The target is a DUF3168 domain-containing protein.

Target sequence: MNDSLFADLATWIDAALSEPLPEGIAAFHFNLYDSSTTYDLELVGAPTYHPEDPDWACDDIFMSSSPRFEIASEAVGPDWEAGLQAISQMILRYLDAASAGASRLKASRAVSLGFVDGDLHLVWSAG

Starting minibinder: VPNFEPPSEHAAELAEEGVRAVKRANRRRGGGPDPEVKQRLIEAVVALLAPLLDDEETRYAREVMQYRV

Structure prediction before any mutation:
């Protein structure tokens, strides 16, 4: 795992969470966009969480400001499955930190990751 | 990063509904990213919205969905 990339990602997550968040966020989701040479991240907060129905991640009351965080696809592996796995591990590493951002994400029901045109993958849950 | 100023509140509302519809269909399809399926879903939703929109509003809704899904 690239420590410089992780530090940049962590800084971006901290910045996304530094603005006042609306009340009522039940769970957080990281959207991934496959933009040819990059995977682009966007953080959303959803008003409901349903562990058996991934539709919850499609409704947001919070969305991180533009621009999305760009990750060179070559930096995280040869294909989208490798990229998804690597990014999931970086988010897990972020959540293990003793930071305000990690604590805020873990004050919700769940944190997930997925391509907007693919499956939702649970990264962390309260329960 | 596109600056999508909506041509009307009506277009903004329908584009948001379109984004949600495409995202839900992709989640229910499952698997990994598939740009051809995603584009087909966008065009299917655009076709459903088009009778409710003029040409400028339809172009806006398509562009929003292409960026956000």
């Amino acid at each position: 795992m690239n420590d410089s990339l992780f530090a940049d990602l962590a800084t971006w997550i901290d910045a996304a969470l530094s603005e006042p968040l609306p009340e009522g966020i039940a769970a957080f989701h990281f959207n991934l966009y496959d933009s040819s040479t990059t995977y682009d991240l966007e953080l959303v907060g959803a008003p409901t969480y349903h562990p058996e129905d991934p539709d919850w991640a499609c409704d947001d009351i919070f969305m991180s400001s533009s621009p999305r965080f760009e990750i060179a696809s070559e930096a995280v592996g040869p294909d989208w499955e490798a990229g998804l796995q690597a990014i999931s591990q970086m988010i897990l590493r972020y959540l293990d930190a003793a930071s305000a951002g990690a604590s805020r994400l873990k004050a919700s029901r769940a944190v997930s990751l997925g391509f907007v045109d693919g499956d939702l993958h649970l990264v962390w849950s309260a329960g | 990063v596109p600056n999508f100023e909506p041509p009307s509140e009506h277009a903004a509302e329908l584009a948001e509904e379109g984004v949600r519809a495409v995202k839900r269909a992709n989640r229910r399809r499952g698997g990994g990213p598939d740009p051809e399926v995603k584009q087909r879903l966008i065009e299917a939703v655009v076709a459903l919205l088009a009778p409710l929109l003029d040409d400028e509003e339809t172009r806006y809704a398509r562009e929003v969905m292409q960026y956000r899904v």

Nothing here is measured: all structures and effects on binding are a model's predictions.

## Design 1: R68G

Binder R68, in helix 3, makes a backbone hydrogen bond to target Y33. Replacing it with glycine is predicted to diminish binding, so the starting design stays. G68 only grazes target Y33 and R68, perhaps because a flexible glycine holds the backbone less firmly in place.

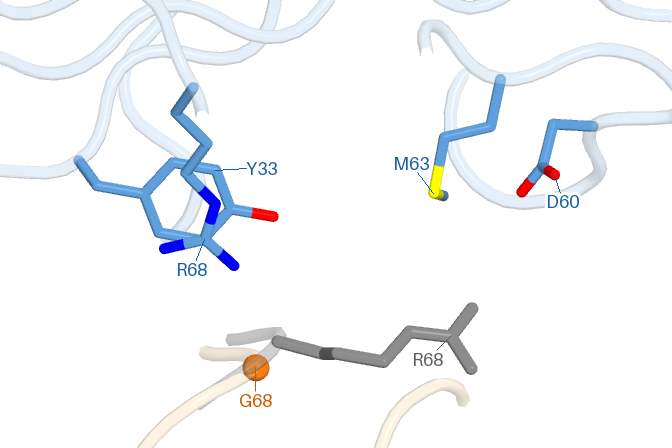
R68G near target Y33, D60, M63 and R68, with the old side chain gray, the new one orange and target residues blue. These views use one predicted model apiece and draw its polar contacts as dashes; only those that persist from model to model count as bonds in the text.

## Design 2: R27M

In helix 1, binder R27 hydrogen-bonds to target H29 and the backbone of F115 and G118. Methionine here is predicted to diminish binding and is dropped. It rests against target P54, C58 and L120, but nonpolar packing apparently cannot replace arginine's hydrogen bonds.

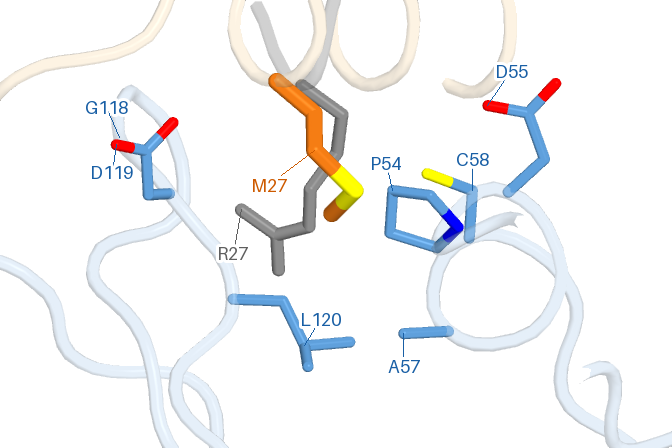
R27M with target P54, C58, G118 and L120.

## Design 3: P33Q

Binder P33 sits in a loop and lies against target W80 and F115. The mutation is predicted to diminish binding sharply, and proline stays. The model cannot place this binder reliably. Proline's rigid, nonpolar ring probably suits the aromatic patch better than a flexible, polar glutamine.

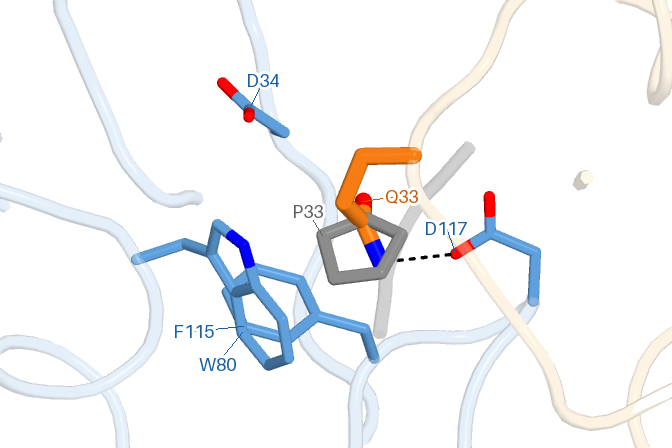
P33Q beside target W80 and F115.

## Design 4: N26Y/R68Y

Tyrosines replace binder N26, which touches target D117 from helix 1, and binder R68, with its backbone bond to target Y33. Together they are predicted to diminish binding greatly, and neither is kept. No dependable bound arrangement emerges. The rings may be hard to accommodate, but their effects cannot be separated.

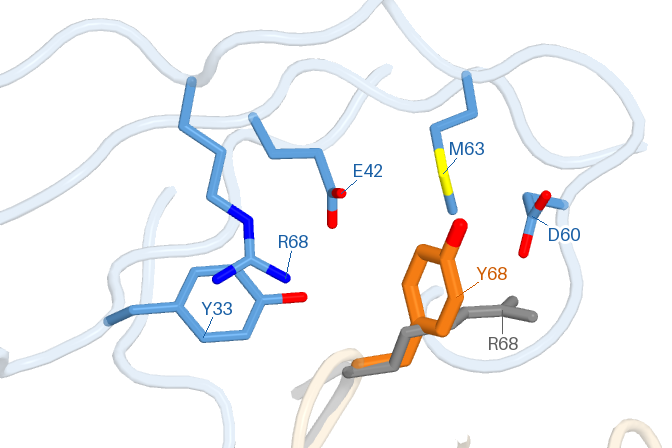
R68Y among target Y33, E42, D60 and M63.

## Design 5: N26I/R29I

Both binder residues meet target D117: N26 leans on it, and loop residue R29 hydrogen-bonds to its backbone. Compared with the start, the pair is predicted to diminish binding severely and is discarded. The binder's placement becomes uncertain. Isoleucine's side chain cannot donate a hydrogen bond, which may matter at position 29, though either mutation could be responsible.

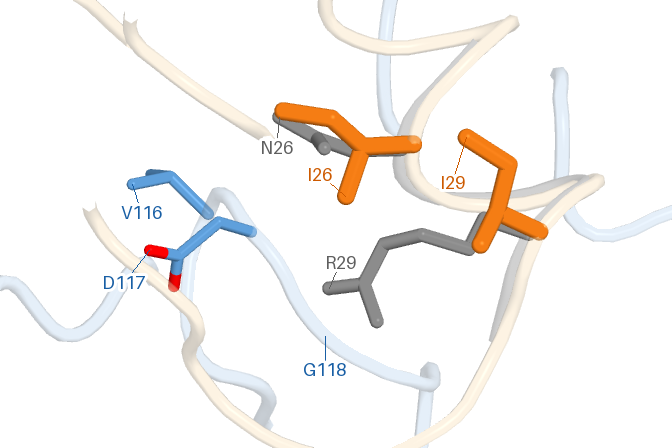
N26I/R29I with target V116, D117 and G118.

## Design 6: R27W

Tryptophan replaces the binder arginine that bonds to target H29, F115 and G118. This is predicted to diminish binding, so R27 remains. W27 contacts target H29, A57, C58 and G118 without those hydrogen bonds. As with methionine, bulk seems a poor substitute for arginine's polar tip.

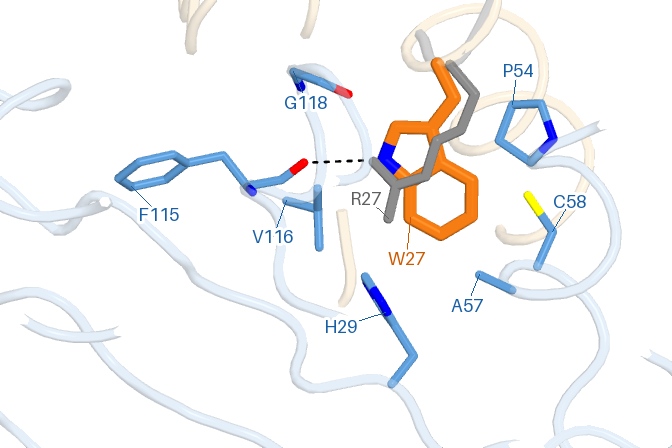
R27W among target H29, A57, C58 and G118.

## Design 7: Y67R

Binder Y67, in helix 3, lies against target R68 and makes a backbone hydrogen bond to it. The model predicts that arginine diminishes binding, and tyrosine is retained. The backbone bond survives but the packing disappears. An aromatic ring is likely a better neighbor for the target's arginine than another positive charge.

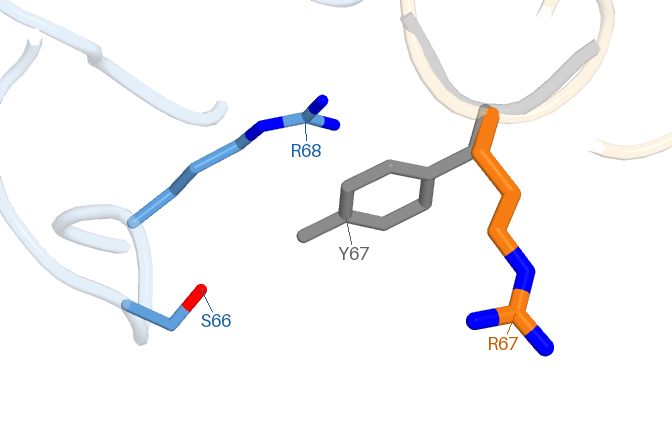
Y67R beside target S66 and R68.

## Design 8: R68E

This mutation reverses the charge of binder R68, the backbone partner of target Y33. It is predicted to diminish binding strongly and is set aside. There is no trustworthy placement to inspect, but repulsion from nearby target D60 is plausible.

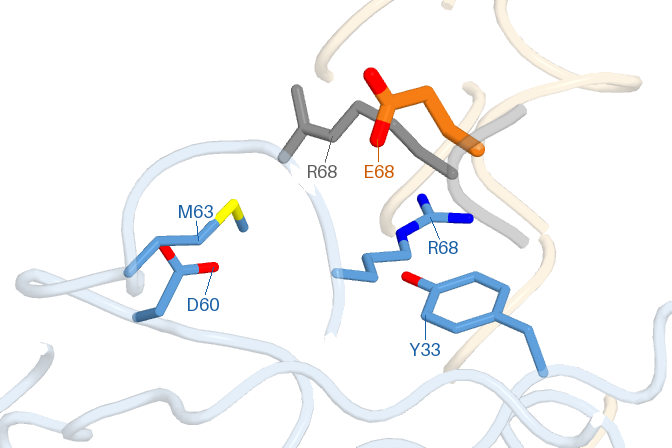
R68E with target Y33, D60, M63 and R68.

## Design 9: K23L/R68E

Binder K23 touches target C58 from helix 1, and its mutation joins the charge reversal beside target Y33. The combination is predicted to diminish binding heavily, leaving the start as the best design so far. Again the complex is uncertain. R68E alone does similar damage, so little can be learned about K23L.

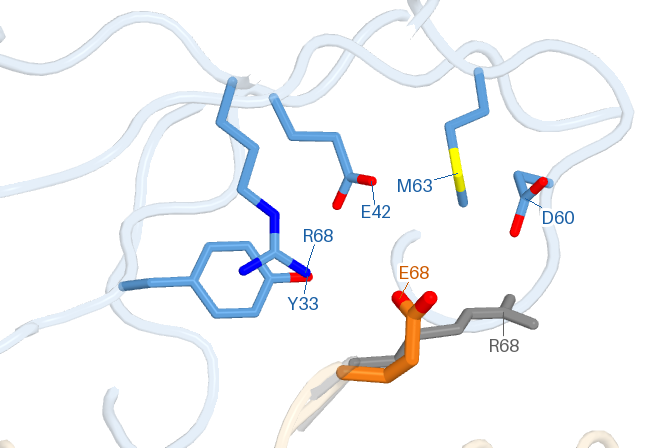
R68E near target Y33, E42, D60 and M63.

## Design 10: R20Y

Binder R20, in helix 1, only brushes target C58 and D59. Tyrosine is predicted to boost binding and is carried forward. Y20 settles against both residues, suggesting that a broad ring covers this surface better than a mobile arginine, even with an acidic residue nearby.

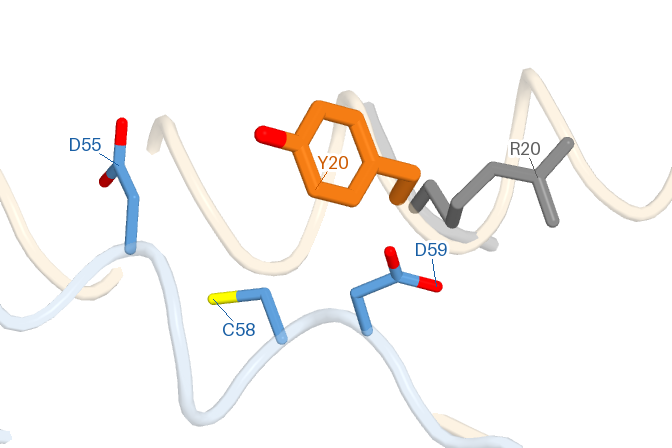
R20Y with target D55, C58 and D59.

## Design 11: N26L

On the R20Y background, leucine replaces binder N26, which rests on target D117. The change is predicted to boost binding, making R20Y/N26L the best design so far. L26 keeps that contact. Binder R27 gains packing against target C58 and binder R28 a salt bridge to target D53, while binder K38 loses its bridge to D117. Leucine favors helices more than asparagine does and may help seat the neighboring arginines.

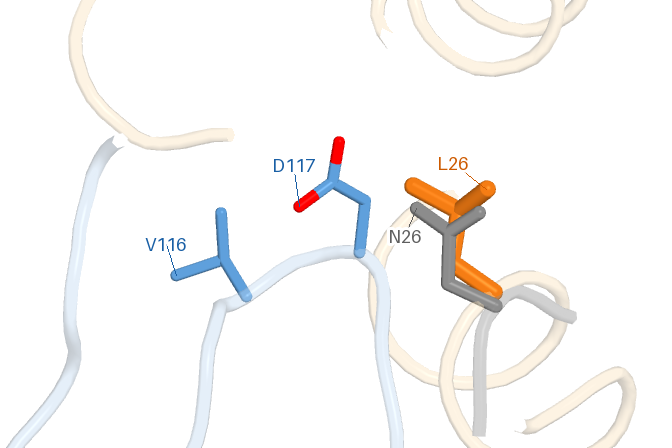
N26L beside target V116 and D117.

## Design 12: K38D

Binder K38, in helix 2, now touches target D117 without a salt bridge. Reversing its charge is predicted to boost binding, and K38D is kept. D38 still contacts D117, bringing like charges together, and binder K23 gains a contact with target V116. A small shift in seating may help, but the contacts do not clearly explain the gain.

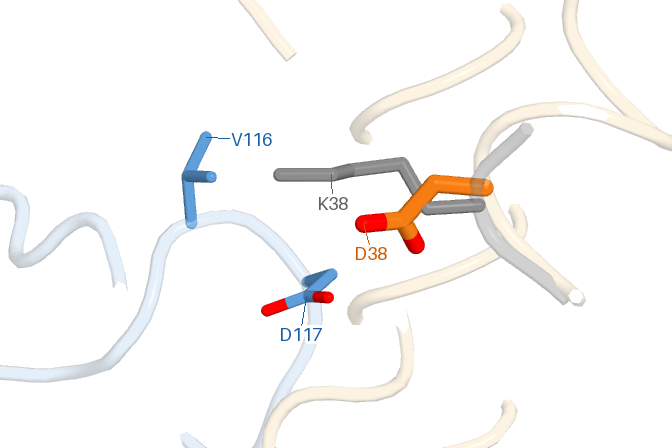
K38D near target V116 and D117.

## Design 13: D34G

Binder loop residue D34 makes a backbone hydrogen bond to target D117. Against the best design so far, glycine is predicted to diminish binding substantially and is rejected. The bond persists, so the cause may instead be a loosening of the loop next to binder P33.

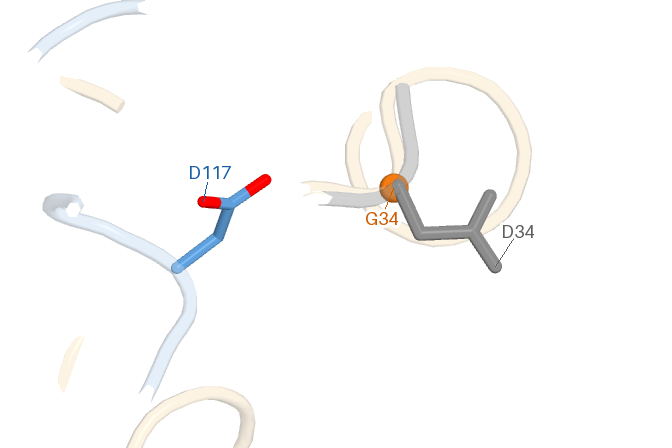
Binder D34G with target D117.

## Design 14: D34N

Asparagine removes the charge of binder D34, whose backbone bonds to target D117. Predicted binding is essentially unchanged, and the mutation is not adopted here. The bond again remains. Alongside the glycine result, this suggests that having a side chain matters more than its charge.

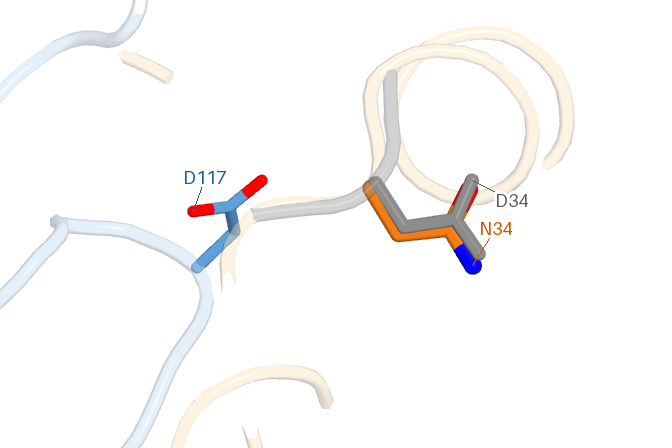
Binder D34N with target D117.

## Design 15: G30E

Binder G30, in the same loop, skims target D117, G118 and D119. Glutamate leaves predicted binding about level, so the best design so far stands. E30 finds no lasting partner. Binder R28 gains contact with target P54 and binder R29 a salt bridge to target D117, while binder G31 loses its hydrogen bonds to target D119. These changes may cancel out.

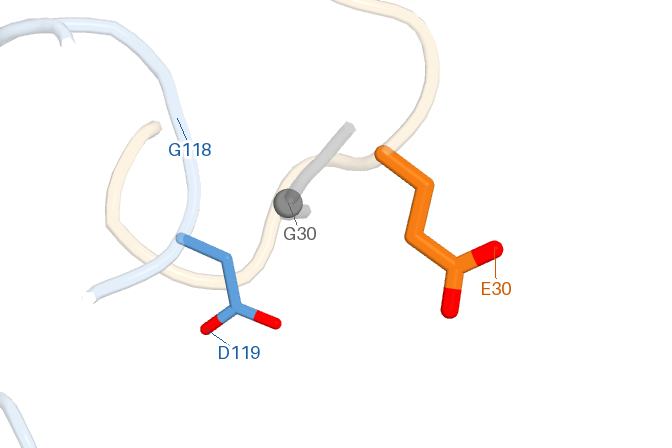
G30E beside target G118 and D119.

## Design 16: G30E/D34N

This design mutates both binder G30, which skims target D117 to D119, and binder D34, with its backbone bond to D117. Together the mutations are predicted to boost binding, and both are kept. N34 retains the bond, while E30 sits near the like charge of target D119. Binder G31 gives up its bonds to D119, and binder R27 forms a backbone-to-backbone bond there. Binder R24 and R28 gain packing against target C58 and P54, respectively.

Neither mutation helps alone. Possibly, removing the charge at position 34 lets the loop take on a new one at 30 and settle more favorably.

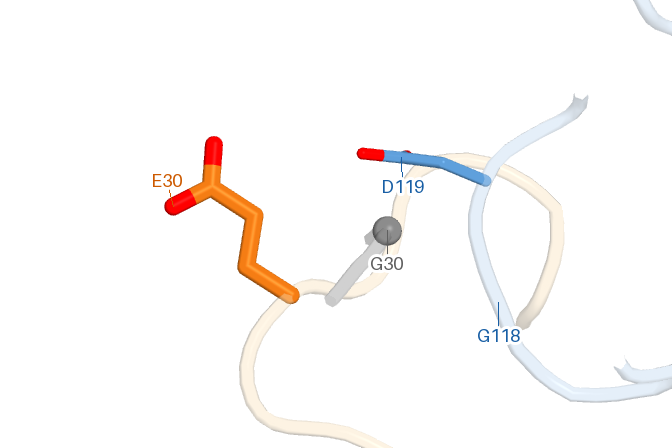
G30E in the double mutant, with target G118 and D119.

## Final design

The overall best carries R20Y/N26L/G30E/D34N/K38D, which together are predicted to boost binding greatly over the start, with a confidently modelled interface.

Final sequence: VPNFEPPSEHAAELAEEGVYAVKRALRRREGGPNPEVDQRLIEAVVALLAPLLDDEETRYAREVMQYRV

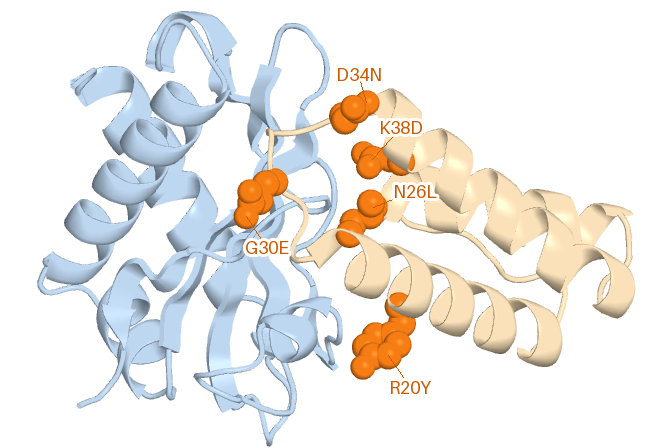
The final complex, with the target pale blue, the binder pale orange and the mutated side chains as orange spheres.

## What the target wants

The predictions favor an arginine-rich helix end and loop facing the target's acidic surface. Binder R24 forms a salt bridge with target D55, R28 with D53 and D55, and R29 with D117, while binder R27 hydrogen-bonds to the target backbone at F115 and G118.

Around these, they favor ring-shaped or nonpolar binder side chains: tyrosine at 20 against target C58 and D59, leucine at 26 against D117, proline at 33 against W80 and F115, and tyrosine at 67 against target R68. Binder position 68 does best as arginine, which in the final design bridges to target D60.

The predictions disfavor trading binder R27 for hydrophobic bulk, putting glycine at 34 or 68, and placing glutamine at 33, arginine at 67 or glutamate at 68. Charge alone is an incomplete guide: binder D38 is favored despite an acidic neighbor, as is E30 when paired with N34.